# Nanobody mutations at the surface of a WxL domain

The target was a WxL domain-containing protein from Lactiplantibacillus plantarum.

Target sequence: MDQAPGVSFGTEKITNDSKTYDAKNVTGDLKVTNPGNTDGWLVQVKGSKFMNADDTRELRGAALTFAQVNATADDANNISKAKAYKVDITDQNQIIMDAEANEGIGKFTSKYATNEVSLLIPAGNAAGAYTSTLTWTLGNAPS

Starting nanobody, numbered sequentially along the chain: EVQLVESGGGVVQPGGSLRLSCVASRITLSKRLMAWYRQTPGNQRDWLATIFVSGYTYYADSVKGRFTVSRDNAKNTVYLQMNSLRPEDTALYYCRDAGGLYWGQGTLVTVSS

Here is the predicted structure of the unmutated complex.
Amino acid sequence: MDQAPGVSFGTEKITNDSKTYDAKNVTGDLKVTNPGNTDGWLVQVKGSKFMNADDTRELRGAALTFAQVNATADDANNISKAKAYKVDITDQNQIIMDAEANEGIGKFTSKYATNEVSLLIPAGNAAGAYTSTLTWTLGNAPS
Amino acid sequence: EVQLVESGGGVVQPGGSLRLSCVASRITLSKRLMAWYRQTPGNQRDWLATIFVSGYTYYADSVKGRFTVSRDNAKNTVYLQMNSLRPEDTALYYCRDAGGLYWGQGTLVTVSS
Repeated sequence: MDQAPGVSFGTEKITNDSKTYDAKNVTGDLKVTNPGNTDGWLVQVKGSKFMNADDTRELRGAALTFAQVNATADDANNISKAKAYKVDITDQNQIIMDAEANEGIGKFTSKYATNEVSLLIPAGNAAGAYTSTLTWTLGNAPS
Repeated sequence: EVQLVESGGGVVQPGGSLRLSCVASRITLSKRLMAWYRQTPGNQRDWLATIFVSGYTYYADSVKGRFTVSRDNAKNTVYLQMNSLRPEDTALYYCRDAGGLYWGQGTLVTVSS
């Protein structure tokens, strides 16, 4: 896996109601290079709780979502295929991008615009800076 | 119709060298992801080396430092230079348009004393 995106939402005003915010910034893309392996592959992602700097406060009930985008070959002449999926991030690995056996050969990219990554923040959370760590893994597809 | 034709296989002693060629019709190899594979009886094809459209190359660990993939755009040909050959390199060698559907027919390399 060549690259995974980073996401920030900035400082948002806490309201009386739950509110969903688009990302302020998405840095990088989800990029996979498979130079020739024919087994297929998958990318999984999980996320930690959103915690303040001191680990004393959780952004309770926060829900981070990556929208479904296209997984595209970087080379227009490459007809090999990969798929990307919508993911609601949890602490369990979920497939966000994959390729079947004999597919996904070459370089593939899923690009996320700022309106394709969102964070639901329920009411009742304190204002402040919170972070979550995303863990991305690349593995072989099950045969 | 698209054809990929490998050549340059033969019998060589351990430590020797061979250069395999892959010539294409009806596609431009400089615009394709081109790869070399090999196969021994009873086994799946193993990936060896790839040259990307950009010219970047990748190698399987088993051949890194001994094999070199290259391309001659004027001849629409991809090469596999194989040096320091070992008996375990004995196999049928294939080129492939790896981002597409096309395989060559293979060329046999035998490394024996």

Every structure and change in binding described here was predicted computationally, and none was checked by measurement.

## The CDR3 and CDR1 side

The mutation G99->Y was a large predicted downgrade from the starting design, our baseline. In CDR3, G99 had made backbone hydrogen bonds with target I79 and S80, whereas the mutant could not be placed reliably. Tyrosine has less backbone freedom than glycine, but the contacts did not reveal the cause.

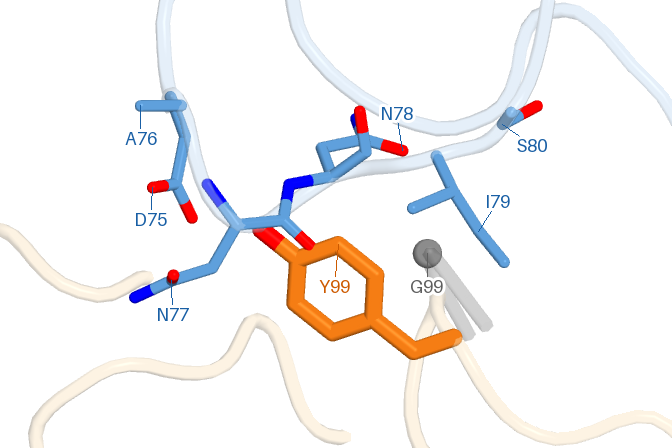
G99->Y overlaid on the baseline pose near target D75 to S80, with the old side chain gray, the new one orange and target residues blue. Dashes in these pictures mark polar contacts in a single prediction; the text follows the consensus of the predictions, so the two can differ.

Where L33->D and G99->R were made together, predicted affinity fell steeply. L33 in CDR1 had rested against target I105, and no dependable binding mode remained. Aspartate is a poor partner for isoleucine, but either mutation could have been responsible.

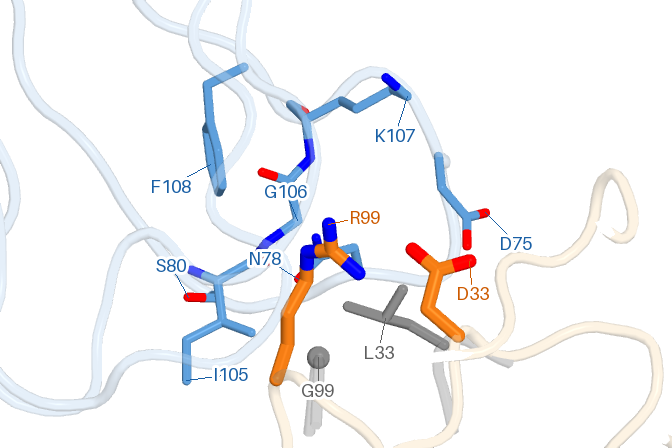
L33->D and G99->R overlaid on the baseline pose near target D75, N78, S80 and I105 to F108.

When it came to G100->A, modelled binding got much worse. This CDR3 glycine had only grazed target I79, yet an added methyl group left the complex uncertain. I would infer that the loop needed glycine's flexibility or small size here.

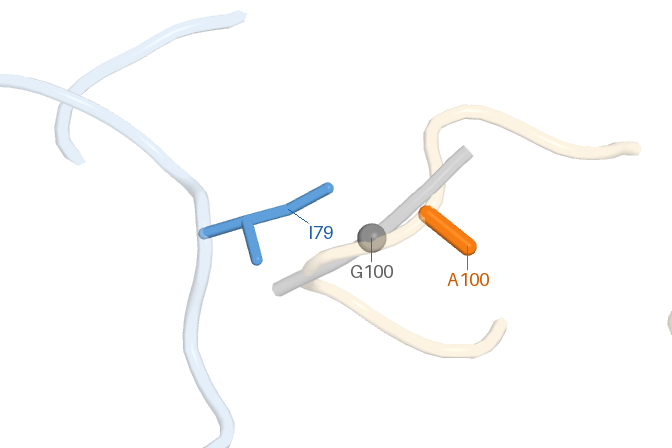
G100->A overlaid on the baseline pose beside target I79.

With K31->H, the binder was predicted to hold the target far less firmly. K31 in CDR1 had made a backbone hydrogen bond to target N77, and the mutant had no convincing placement. Histidine can make the same backbone bond, so that contact alone did not explain the loss.

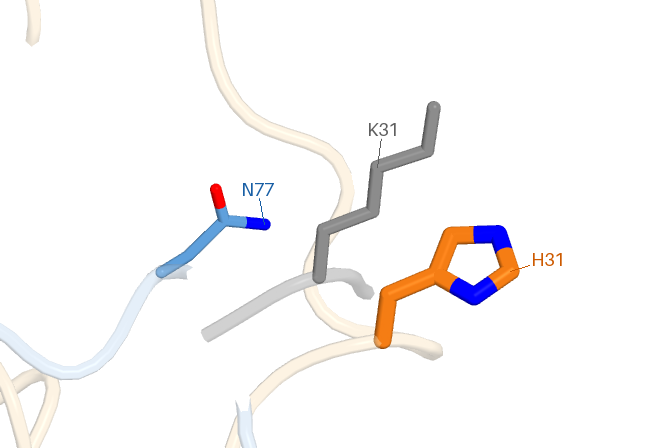
K31->H beside target N77.

L33->Q amounted to a major downgrade in computed binding. Leucine's hydrophobic contact with target I105 gave way to an unresolved complex. Like aspartate, glutamine put a polar group where a greasy one had been, which may have disturbed either that contact or the nanobody's own loop packing.

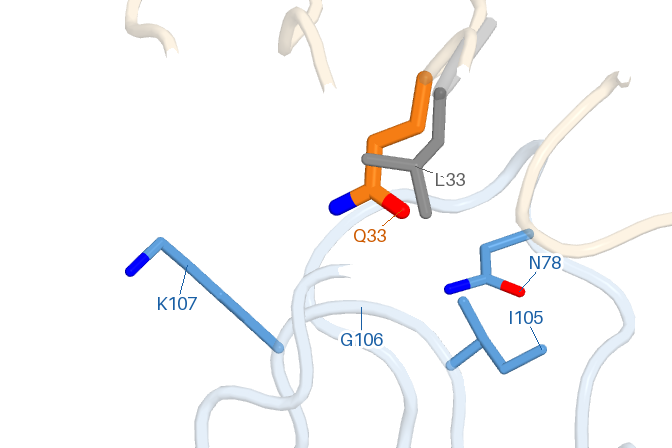
L33->Q overlaid on the baseline pose near target N78, I105, G106 and K107.

## The CDR2 tip and the target's D75 to S80 loop

Where S54->D was introduced, predicted affinity climbed, and this mutant became the baseline. Neither serine nor aspartate at this CDR2 position touched the target consistently, so the contacts offered no explanation. Aspartate often stabilizes turns, and an indirect effect of that kind was plausible.

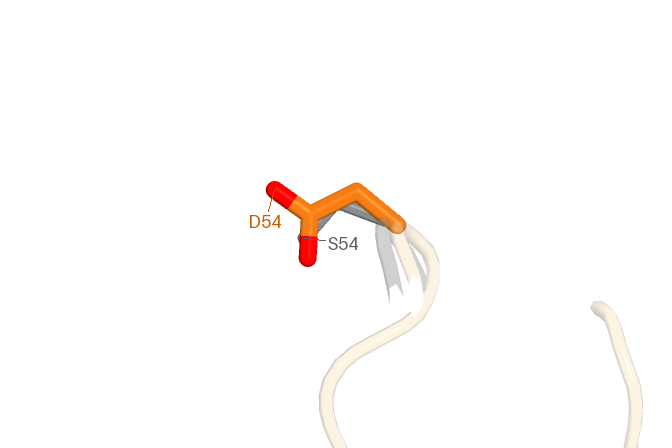
S54->D, with no target residue close enough to be drawn.

As for V53->K with G100->V, modelled binding got far worse. V53 in CDR2 had merely brushed target D75, while lysine lay against it and formed a salt bridge. However, V100 lost glycine's light touch on target I79, and the binder's K31 and L33 let go of target N77 and I105. The salt bridge did not rescue the pair, and the earlier alanine result made position 100 a suspect.

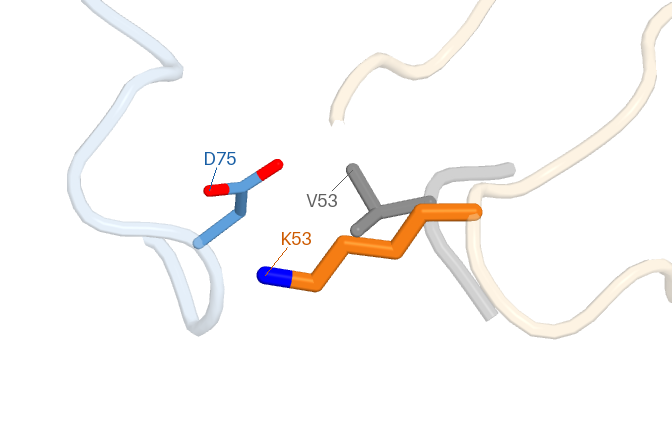
V53->K beside target D75.

With L33->E and G99->S, the binder was expected to hold the target much more weakly. In the baseline, L33 met target I105 and G99 bonded to the backbone of target I79, but the mutant found no trustworthy arrangement. This fitted a dislike of polar residues at binder position 33, although the serine's share was unknown.

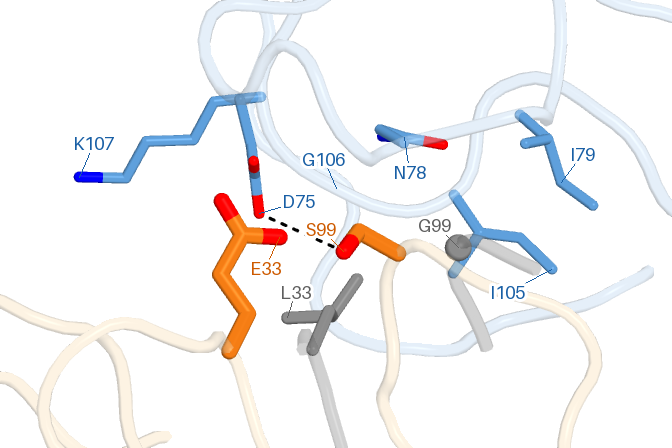
L33->E and G99->S near target D75, N78, I79 and I105 to K107.

G99->Y, now on the baseline carrying D54, was about neutral for predicted binding and was not kept. Tyrosine preserved the backbone bond with target I79 and added contacts with target D75, N77 and N78, while binder K31 lost its bond to N77. Gain and loss may have cancelled. There was room for the ring in this model, so its earlier result apparently depended on the surrounding sequence.

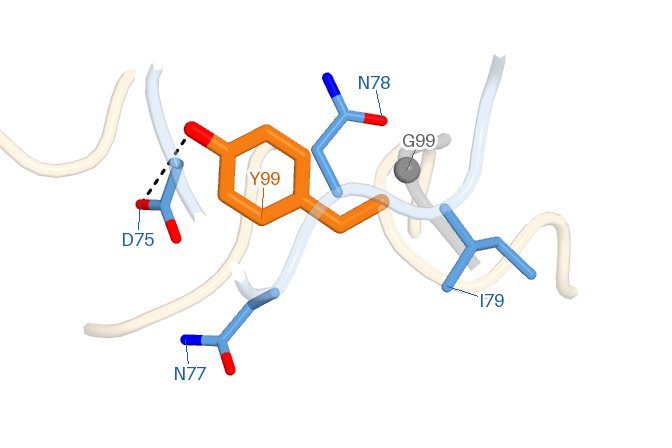
G99->Y among target D75, N77, N78 and I79.

Where V53->P and G99->Y were combined, computed affinity rose, and both joined D54 in the baseline. Y99 again lay along target D75, N77 and N78 and kept the backbone bond with I79. Proline, like valine, only skimmed target D75, and the contacts from binder K31 to target N77 and binder L33 to target I105 disappeared.

Since tyrosine alone had been neutral, proline made the difference in this setting, perhaps by stiffening CDR2. The gain also showed that those CDR1 contacts were dispensable here.

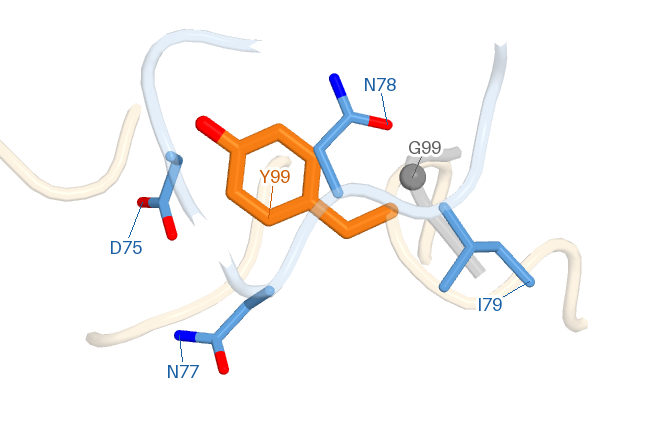
G99->Y in the double mutant, beside target D75, N77, N78 and I79.

## The surface around the target's P35

When it came to T50->L, predicted binding deteriorated sharply. T50 in CDR2 had sat against target P35 and hydrogen-bonded to its backbone, whereas the mutant could not be positioned with confidence. Leucine is larger and has no hydroxyl, so it probably crowded the site as well as giving up the bond.

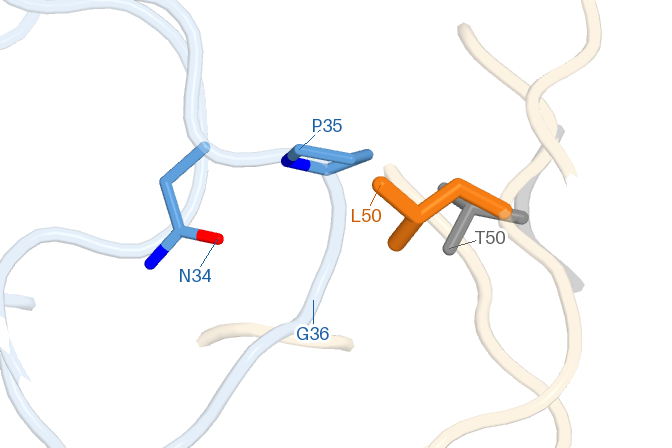
T50->L overlaid on the baseline pose near target N34, P35 and G36.

With Y58->M and A98->W, the modelled hold on the target was far weaker. Y58 in CDR2 had covered target T33 and P35, and A98 in CDR3 had lightly touched target N78 and I105. No credible complex emerged. Losing a flat ring or inserting a bulky one could each have done the damage.

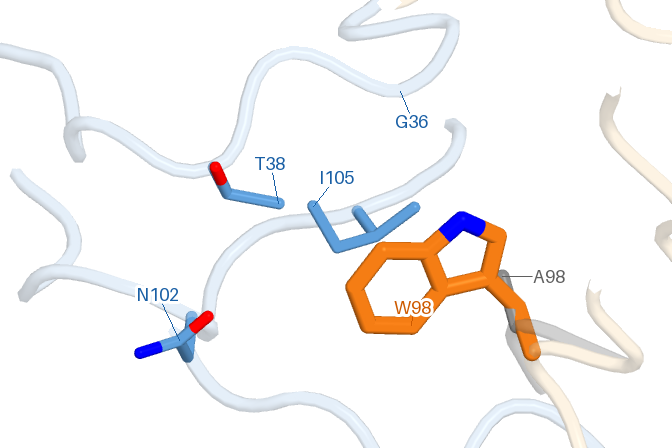
A98->W near target G36, T38, N102 and I105.

T50->Y was another large downgrade in predicted binding. Threonine's close fit and hydrogen bond to target P35 again gave way to an uncertain placement. Tyrosine has a hydroxyl but carries it much farther out, so together with leucine it suggested that this position needed a short polar side chain.

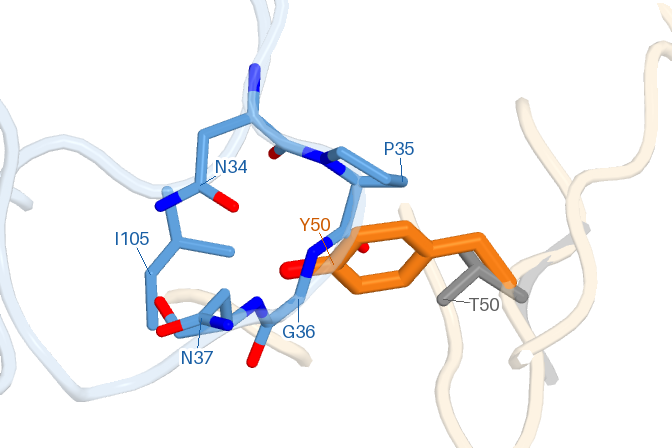
T50->Y overlaid on the baseline pose near target N34 to N37 and I105.

Where Y58->R was made alone, expected affinity dropped a long way. Arginine still reached target P35 but lost tyrosine's contact with T33, and binder F52 came away from target G106. Aromatic rings stack well against proline, and a flexible, charged chain was probably a poor substitute, particularly near the target's positive K107.

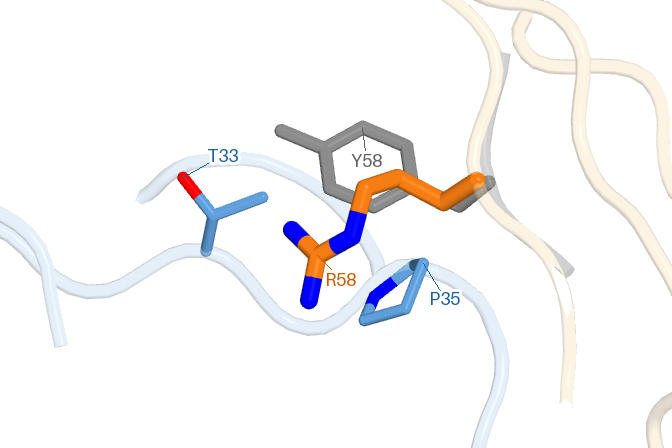
Y58->R beside target T33 and P35.

As for F52->Y with Y58->N, computed binding became much poorer. F52 in CDR2 had nestled against target P35, G106 and K107, with Y58 on T33 and P35, but the mutant's position was unresolved. The added hydroxyl could not be judged separately, since removing the ring at binder position 58 had already proved costly in the models.

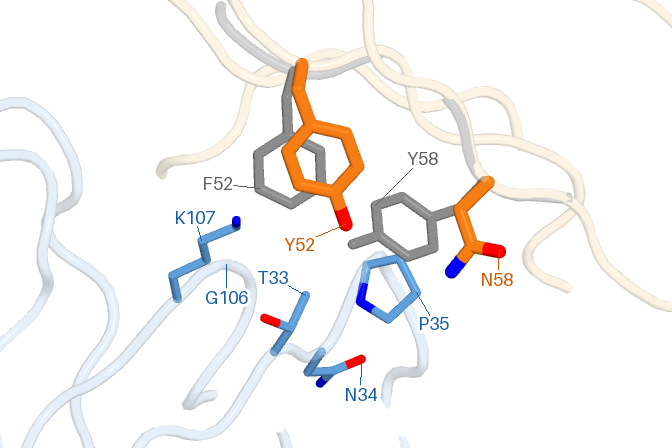
F52->Y and Y58->N overlaid on the baseline pose near target T33 to P35, G106 and K107.

## CDR3 beside the target's I79

With Y99->N, the binder was predicted to grip the target far less firmly. Asparagine retained the backbone bond with target I79 and the contact with N78, but no longer reached D75 or N77. The backbone bond was evidently insufficient in this baseline, and the ring's broad coverage of the loop seemed to matter.

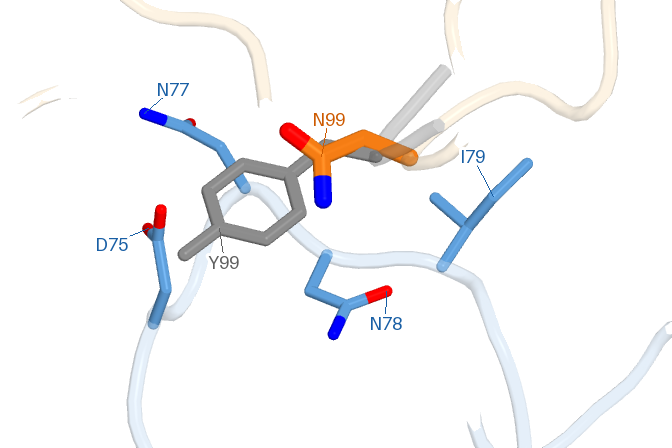
Y99->N among target D75, N77, N78 and I79.

G100->D was a plain downgrade in modelled binding. Aspartate made no lasting target contact where glycine had grazed I79. Binder Y99 gained a contact with target I105 but lost its backbone bond with I79, while binder L101 and F52 parted from target I79 and G106, respectively. As with alanine and valine, a side chain here may have displaced CDR3.

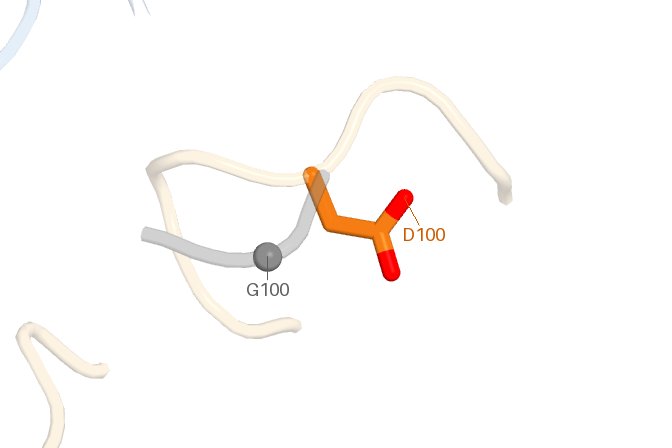
G100->D, with the baseline binder overlaid on the mutant's pose and no target residue close enough to be drawn.

## What the target wants from a binder

The best design carried V53->P, S54->D and G99->Y. It was predicted to bind far better than the start, with moderate confidence in its interface.

Final sequence: EVQLVESGGGVVQPGGSLRLSCVASRITLSKRLMAWYRQTPGNQRDWLATIFPDGYTYYADSVKGRFTVSRDNAKNTVYLQMNSLRPEDTALYYCRDAYGLYWGQGTLVTVSS

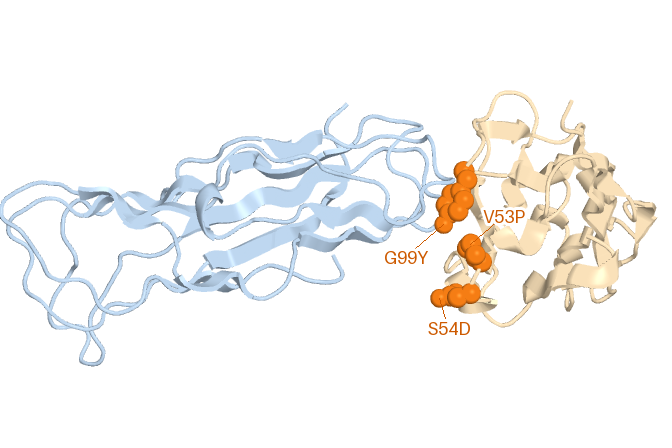
The final complex, with the target pale blue, the binder pale orange and the side chains at positions 53, 54 and 99 as orange spheres.

The predictions favored aromatic rings around target P35, supplied by binder W47, F52 and Y58, with the short T50 hydrogen-bonding to the proline's backbone. Framework Y37 bonded to the backbone of target G36 and lay against G36 and T38. Neither Y37 nor W47 was mutated, so their importance rested on contacts alone.

At the target's D75 to I79 loop, the models favored binder Y99 for its broad ring and backbone bond, followed by glycine at 100, with L101 against target I79. Tyrosine was part of a gain only alongside P53 and D54, which appeared to help indirectly.

The predictions argued against enlarging binder T50, removing the ring at 58, shrinking Y99 to asparagine or adding a side chain at 100. Histidine at 31 and polar residues at 33 also fared badly in earlier baselines, although neither position remained in the final interface.